Antibody Fv design against an ANTAR domain-containing protein

The binder covered a helical surface of an ANTAR domain-containing protein from Mycolicibacter kumamotonensis, where acidic side chains lie among histidines, phenylalanines and methionines. All structures and binding outcomes here came from computation, and none was measured.

Target: MKTTHTRTREQHMADVAAATLHRLDILVEELEALHFQLMMLGDFTHDTDTDLAHALMNAAFAAQVIGSEQVNELVERVAATLPVRPAEGWSAA

Starting Fv: VH: EVKLVESGGGLVKLGGSLKLSCAASGFNFRYYIMSWVRQTPEKRLELVAAIYGRSGITYYPDTVKGLFTISRDNAKNTLYLQMSRLKSEDTALYYCTRIKNTNPYDMSFDYWGQGTSVTVSS VL: DIVLTQSTSSLSASLGDRVTITCRASQDYGNSLSWYQQRPDGTVKLLIYYASNLQSGVPSRFSGSGSGTDYSLTITNLEQEDIATYFCQQYGGSFRITFGGGTKLEIK

A model of the two together, with the target as the first chain:
Amino acid sequence: MKTTHTRTREQHMADVAAATLHRLDILVEELEALHFQLMMLGDFTHDTDTDLAHALMNAAFAAQVIGSEQVNELVERVAATLPVRPAEGWSAA
Amino acid sequence: EVKLVESGGGLVKLGGSLKLSCAASGFNFRYYIMSWVRQTPEKRLELVAAIYGRSGITYYPDTVKGLFTISRDNAKNTLYLQMSRLKSEDTALYYCTRIKNTNPYDMSFDYWGQGTSVTVSS
Amino acid sequence: DIVLTQSTSSLSASLGDRVTITCRASQDYGNSLSWYQQRPDGTVKLLIYYASNLQSGVPSRFSGSGSGTDYSLTITNLEQEDIATYFCQQYGGSFRITFGGGTKLEIK
Repeated sequence: MKTTHTRTREQHMADVAAATLHRLDILVEELEALHFQLMMLGDFTHDTDTDLAHALMNAAFAAQVIGSEQVNELVERVAATLPVRPAEGWSAA
Repeated sequence: EVKLVESGGGLVKLGGSLKLSCAASGFNFRYYIMSWVRQTPEKRLELVAAIYGRSGITYYPDTVKGLFTISRDNAKNTLYLQMSRLKSEDTALYYCTRIKNTNPYDMSFDYWGQGTSVTVSS
Repeated sequence: DIVLTQSTSSLSASLGDRVTITCRASQDYGNSLSWYQQRPDGTVKLLIYYASNLQSGVPSRFSGSGSGTDYSLTITNLEQEDIATYFCQQYGGSFRITFGGGTKLEIK
């Protein structure tokens, strides 16, 4: 059996799904930091400006949407229909 | 099914230390902010600590800041609470909780364990 | 901090009744108010989130209402399994999450 570097369309999409999940992890760490910072600002303002505290709460919730299980689960469900990427790379067809 | 199982509670002397554990299953643990909520003997509920899923950023109310440490091991799906310099007011039932992350978001606790009891004696 | 007041600490009612449990917030921080059921064995379930949304798996005889500072949990057609203590909880734009003192519901 000869090893090739040619990827099928399905193997390429499995690589895209893995890269998407990795990029989401990186992005979610930053969005969690932003969510925490917005919560701290909400804590600071809530006794002085209720409308601002509500606006900061809404921004914090929006940041959470991208990190939600729903977004990651959709990508993982697509990945599950595709070939599993082996640690050694794709082998010849 | 989502399942949260606490352990490590017990009787401890004033000034002592105790580490609680919570085994999580049935969901992607690393996607969720996890927290500890305690119920005092007077039946009052209060948030004790929270920890973000991916970043590990932590939050503590002033009452326990510097005394309690929340941590998680995402590879083991386990949440921890290290408690130090325990006082009588730390006597409570400690719940492992999961913060809801679906729309609409409101920082509610959508799953709770059965709780583990901590009693601080003189 | 937000203080949540459940003015009735204990409530007694008959099977089949309609009951309303109230929760008053000291400030208006929006409709991020939740209701929890704690059964006598200590198990806790989320019932209502964002003031009026029914959590998945909760019977439709539970409902939440209110806005601003005044919120209510209504239980219709009371059943024996509804013996519990009910807590409100508000998230007001920060991690200073607070709970009400609870209302214990008993069935005669």

Numbering is sequential along each chain. Binder residues carry the label VH or VL, and unlabelled residues belong to the target. Each round was built on the current lead and compared with it.

Round 1. VH N28T, VH I57P and VH T58S were predicted to impair binding severely. VH I57 had rested against A33 and F36, while the other two positions only grazed the target. The variant could not be placed reliably, leaving its contacts unknown. Proline may have strained the CDR-H2 backbone, but it was not tested alone.

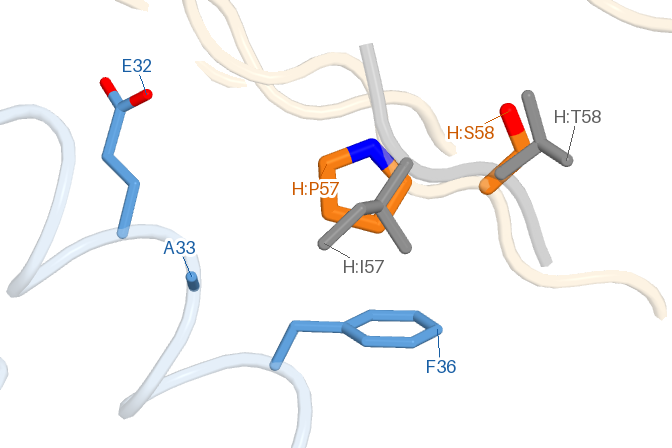
VH I57P and VH T58S near target E32, A33 and F36, with old side chains gray, new ones orange and target residues blue. In every panel, a dashed line is a polar contact in that particular model; the description keeps to bonds found in a majority of the models.

Round 2. VL S94D was predicted to be deleterious. The serine had lain against D43, and aspartate kept that contact while bringing two negative charges together, a likely source of repulsion. Contacts from VL R96 to D43 and VL F95 to F36 also loosened, and VH Y32 lost its hydrogen bond to E69.

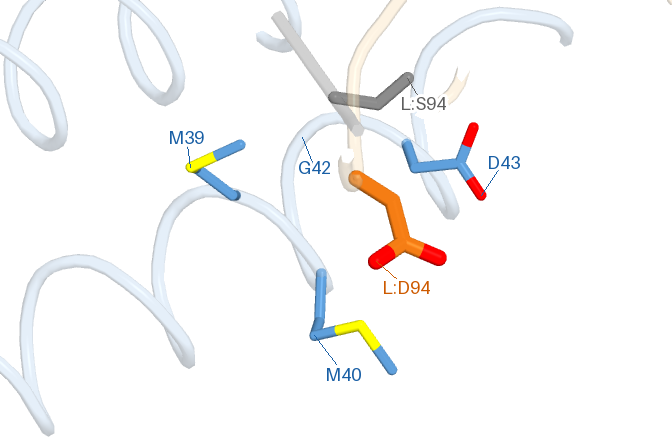
VL S94D beside target M39, M40, G42 and D43.

Round 3. With VH Y59I, VL S32E and VL F95Y, predicted affinity was lower. VH I59 gained contact with F36, and VL E32 remained peripheral. VL Y95, however, gave up the phenylalanine's contacts with F36 and M39 and only brushed H35. Its hydroxyl may have suited this nonpolar patch poorly.

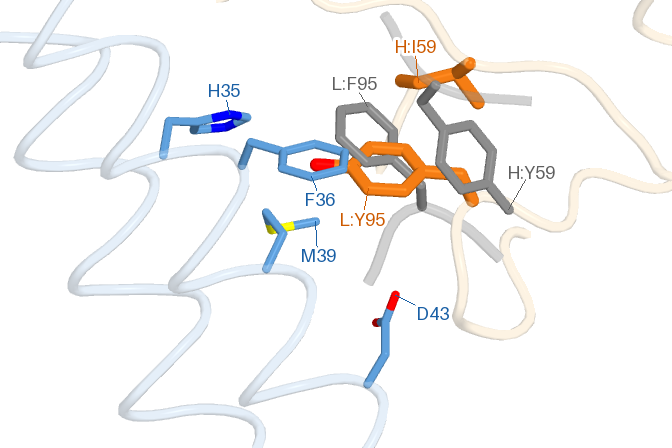
VL F95Y and VH Y59I with target H35, F36, M39 and D43.

Round 4. VH Y52L, VH S55D and VL D28S were predicted to destabilize the complex greatly, and no dependable binding geometry emerged. In the lead, VH Y52 had hydrogen-bonded to H35, VH S55 to E32, and VL D28, through backbone, to H54. Leucine cannot supply the tyrosine's bond, and aspartate would face an acidic partner, so either could have contributed.

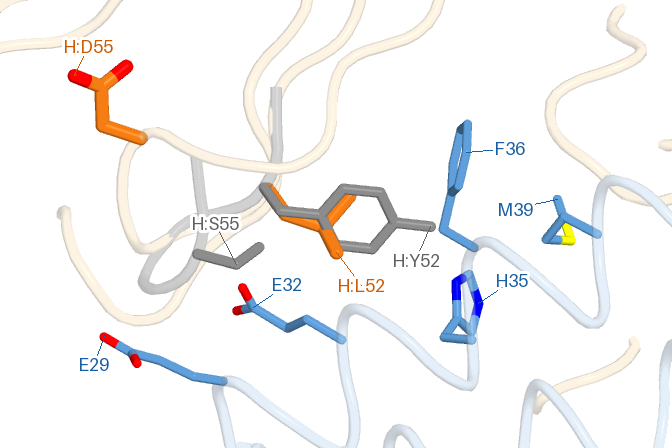
VH Y52L and VH S55D, laid onto the earlier design's pose, with target E29, E32, H35, F36 and M39.

Round 5. Pairing VH S55Y with VL S94M was predicted to diminish binding sharply. The two serines had fitted against E32 and D43, respectively. Bulkier residues may have crowded these sites, although the variant's placement was too uncertain to tell.

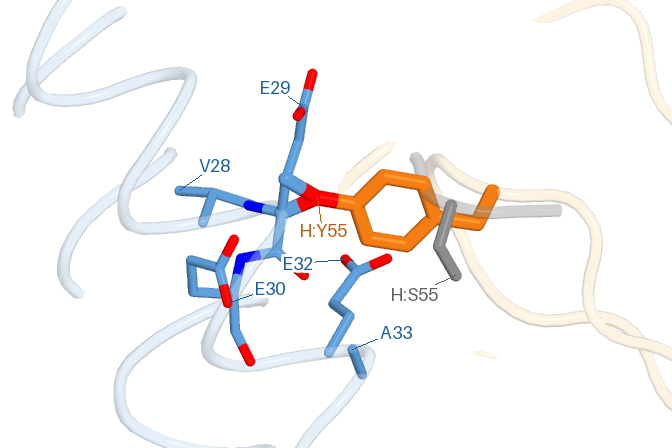
VH S55Y near target V28, E29, E30, E32 and A33.

Round 6. VH F27N and VH Y52N were predicted to be strongly deleterious. VH N52 still reached F36 and bonded to the E32 backbone, but lost the tyrosine's hold on H35. The binder shifted, and VH S55 lost a hydrogen bond to E32. Neither residue at VH 27 engaged the target steadily, though losing the phenylalanine could have loosened CDR-H1.

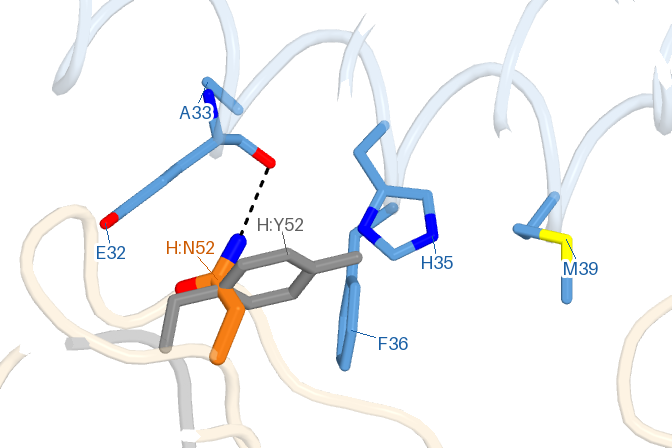
VH Y52N with target E32, A33, H35, F36 and M39.

Round 7. VH N101Q and VH N103G were predicted to improve binding, and the variant became the current lead. VH N101 had only skimmed S68 and E69, whereas the longer glutamine hydrogen-bonded to H35 and lay against F61. VH G103 made little contact but may have let CDR-H3 settle differently. In the shifted pose, VH P104 met M57 and VH Y105 bonded to H54, while the links from VH R30 to D25 and VH Y32 to E69 were lost.

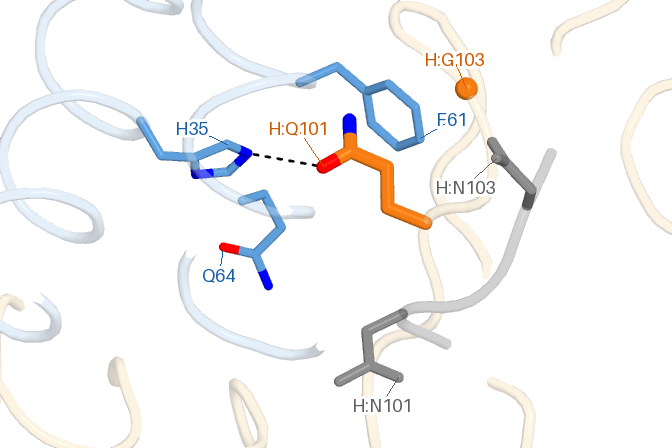
VH N101Q and VH N103G with target H35, F61 and Q64, the old binder laid onto the new pose.

Round 8. VH N28T alone was predicted to be beneficial and was carried forward. The asparagine had hydrogen-bonded to E76, which threonine scarcely reached, so the contacts did not explain the gain. The substitution had also appeared in round 1, but with two others and in a different pose.

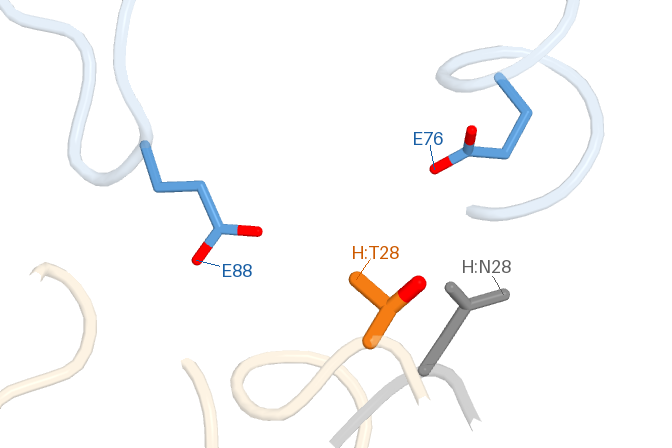
VH N28T near target E76 and E88.

Round 9. Predicted affinity was far lower with VH R30K, VH S55D and VL S94D. In the current lead, VH R30 formed salt bridges with D25 and E88, and lysine kept neither. VH D55 lost a hydrogen bond to E32 and sat near E29, while VL D94 again faced D43. Lost attraction and added repulsion probably compounded each other.

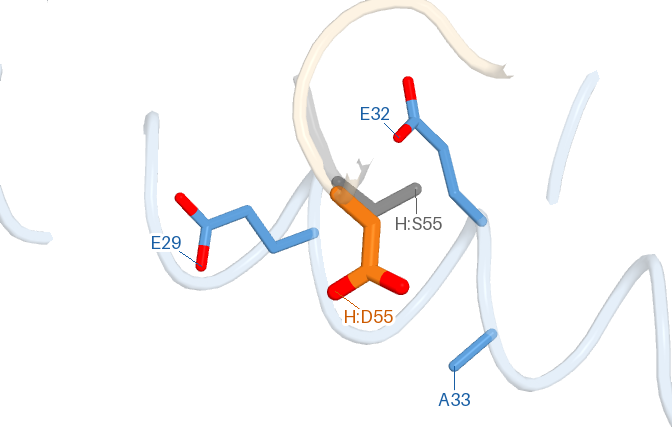
VH S55D beside target E29, E32 and A33.

Round 10. VH I99L, VH F109L and VL Y91S were predicted to boost binding, and all three entered the lead. None of the new residues touched the target steadily, and VL Y91 had only grazed M39. VH M107 now met M39 and VL Y29 regained H46, although VL S94 lost its contacts with the M39 backbone and M40. The benefit was presumably indirect, perhaps from repacking behind the loops.

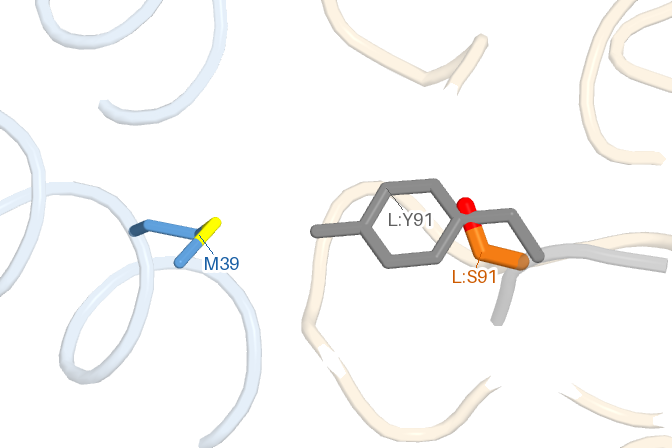
VL Y91S near target M39.

Round 11. VH Y31F, VL S94N and VL F95Y were predicted to be neutral together, so the lead was unchanged. VH F31 lost the tyrosine's hydrogen bond to E76 but added contact with V75. VL N94 reached M39 as well as D43, while VL Y95 kept M39 and lost F36. Gains and losses may have cancelled.

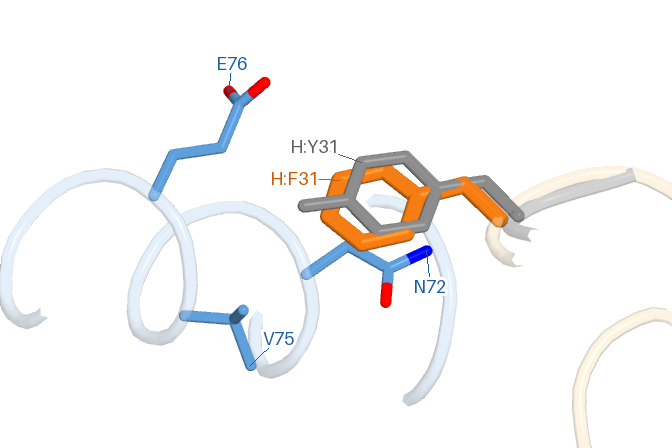
VH Y31F with target N72, V75 and E76.

Round 12. VH R54Q, VH Y105I and VL Y29K were predicted to impair binding. Glutamine preserved the arginine's hydrogen bonds to E32 and N72 but, being uncharged, not its salt bridge with D25. VH R30 lost its bridge to D25 too. VH I105 gave up the tyrosine's contacts with H54 and M57, whereas VL K29 still met H46. The two VH substitutions were therefore the likelier causes.

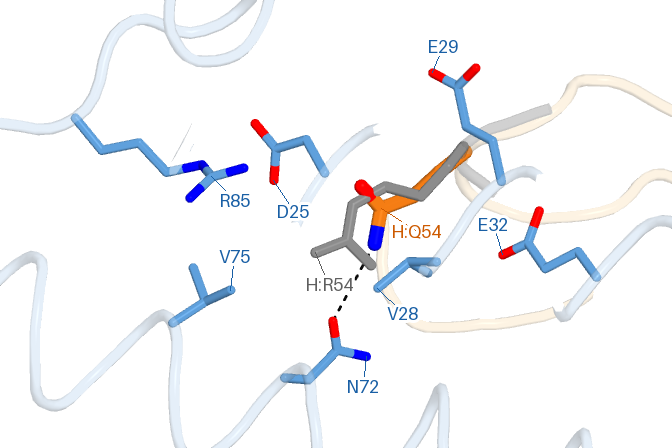
VH R54Q with target D25, V28, E29, E32, N72, V75 and R85.

Round 13. A large drop in predicted affinity followed VH Y52M, VH Y105H and VL Q27S. Methionine still lay against E32, H35 and F36 but lacked the hydrogen bond to H35. VH H105 kept M57 and lost H54, and VL S27 shed only a faint contact with H46. Nonpolar contact alone apparently could not replace the two tyrosines' bonds to histidine.

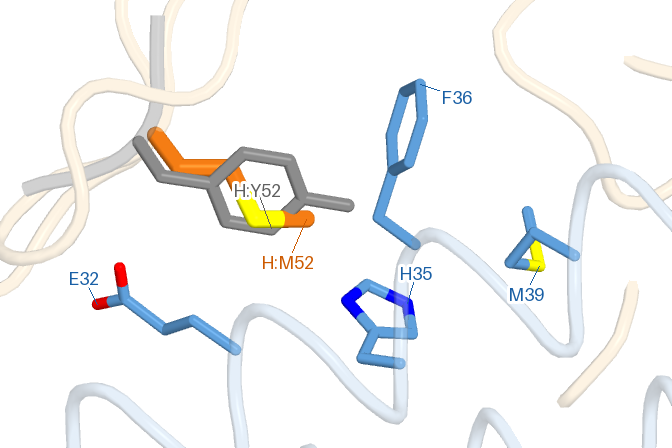
VH Y52M against target E32, H35, F36 and M39.

Round 14. VH G53H was predicted to destabilize the complex markedly. Glycine had hardly touched E32, and histidine gained a hydrogen bond to it. Yet VH R30 lost D25, VH R54 lost N72 and VL F95 lost F36. The added bulk probably disturbed the neighbouring contacts, costing more than one bond could repay.

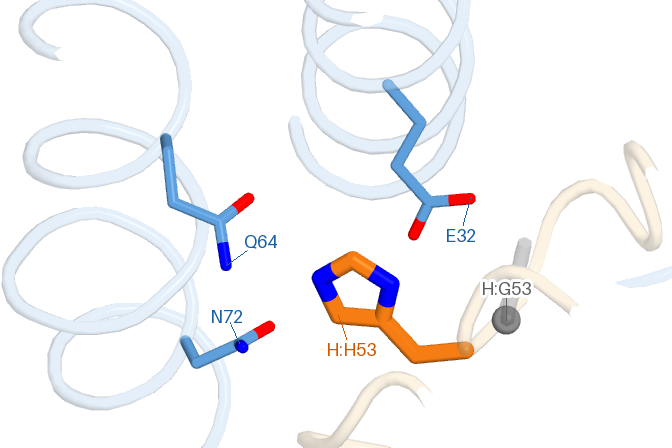
VH G53H with target E32, Q64 and N72.

Round 15. VH R54Y, VH I57F and VL F95Y were predicted to diminish binding greatly. VH Y54 traded the salt bridge with D25 for a hydrogen bond and lost N72. VH F57 kept F36 but not A33, and VL Y95 left both F36 and M39. The binder shifted, and new bonds from CDR-H1 to N72 and the S68 backbone apparently did not compensate.

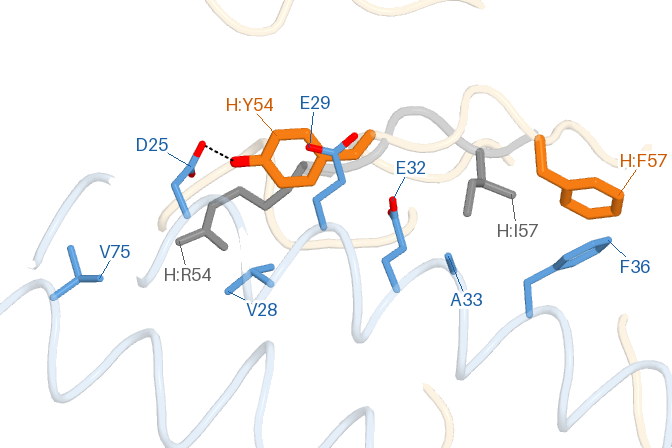
VH R54Y and VH I57F with target D25, V28, E29, E32, A33, F36 and V75.

The best design was the round 10 lead, carrying VH N28T, I99L, N101Q, N103G and F109L, plus VL Y91S. Its interface was modelled with confidence, and its predicted affinity was far higher than that of the starting Fv.

Final Fv: VH: EVKLVESGGGLVKLGGSLKLSCAASGFTFRYYIMSWVRQTPEKRLELVAAIYGRSGITYYPDTVKGLFTISRDNAKNTLYLQMSRLKSEDTALYYCTRLKQTGPYDMSLDYWGQGTSVTVSS VL: DIVLTQSTSSLSASLGDRVTITCRASQDYGNSLSWYQQRPDGTVKLLIYYASNLQSGVPSRFSGSGSGTDYSLTITNLEQEDIATYFCQQSGGSFRITFGGGTKLEIK

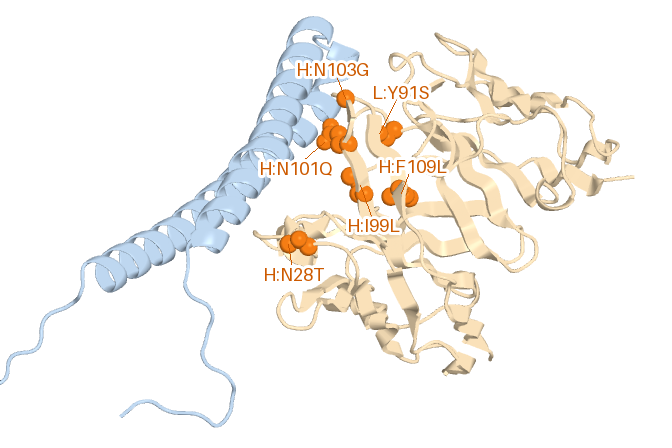
The final complex, with the target pale blue, the binder pale orange and side chains that differ from the start as orange spheres.

The predictions favored side chains that complemented the target's acids: arginines at VH 30 and VH 54 for D25, arginine at VL 96 for D43, and small, uncharged serines at VH 55 and VL 94. They also favored hydrogen-bonding partners for the histidines, with VH Y52 and VH Q101 at H35 and VH Y105 at H54. Nonpolar residues covered the rest, with VH I57, VH M107 and VL F95 over the patch formed by A33, F36 and M39, and VH P104 against M57 and F61.

The predictions disfavored aspartate facing E29, E32 or D43, added bulk at VH G53, and replacement of VH Y52 or VH R54. Tyrosine at VL 95 lost F36 every time it was tried. Only VH N28T, VH G53H and VL S94D were tested singly, so the other preferences remain inferences from combined substitutions and modelled contacts.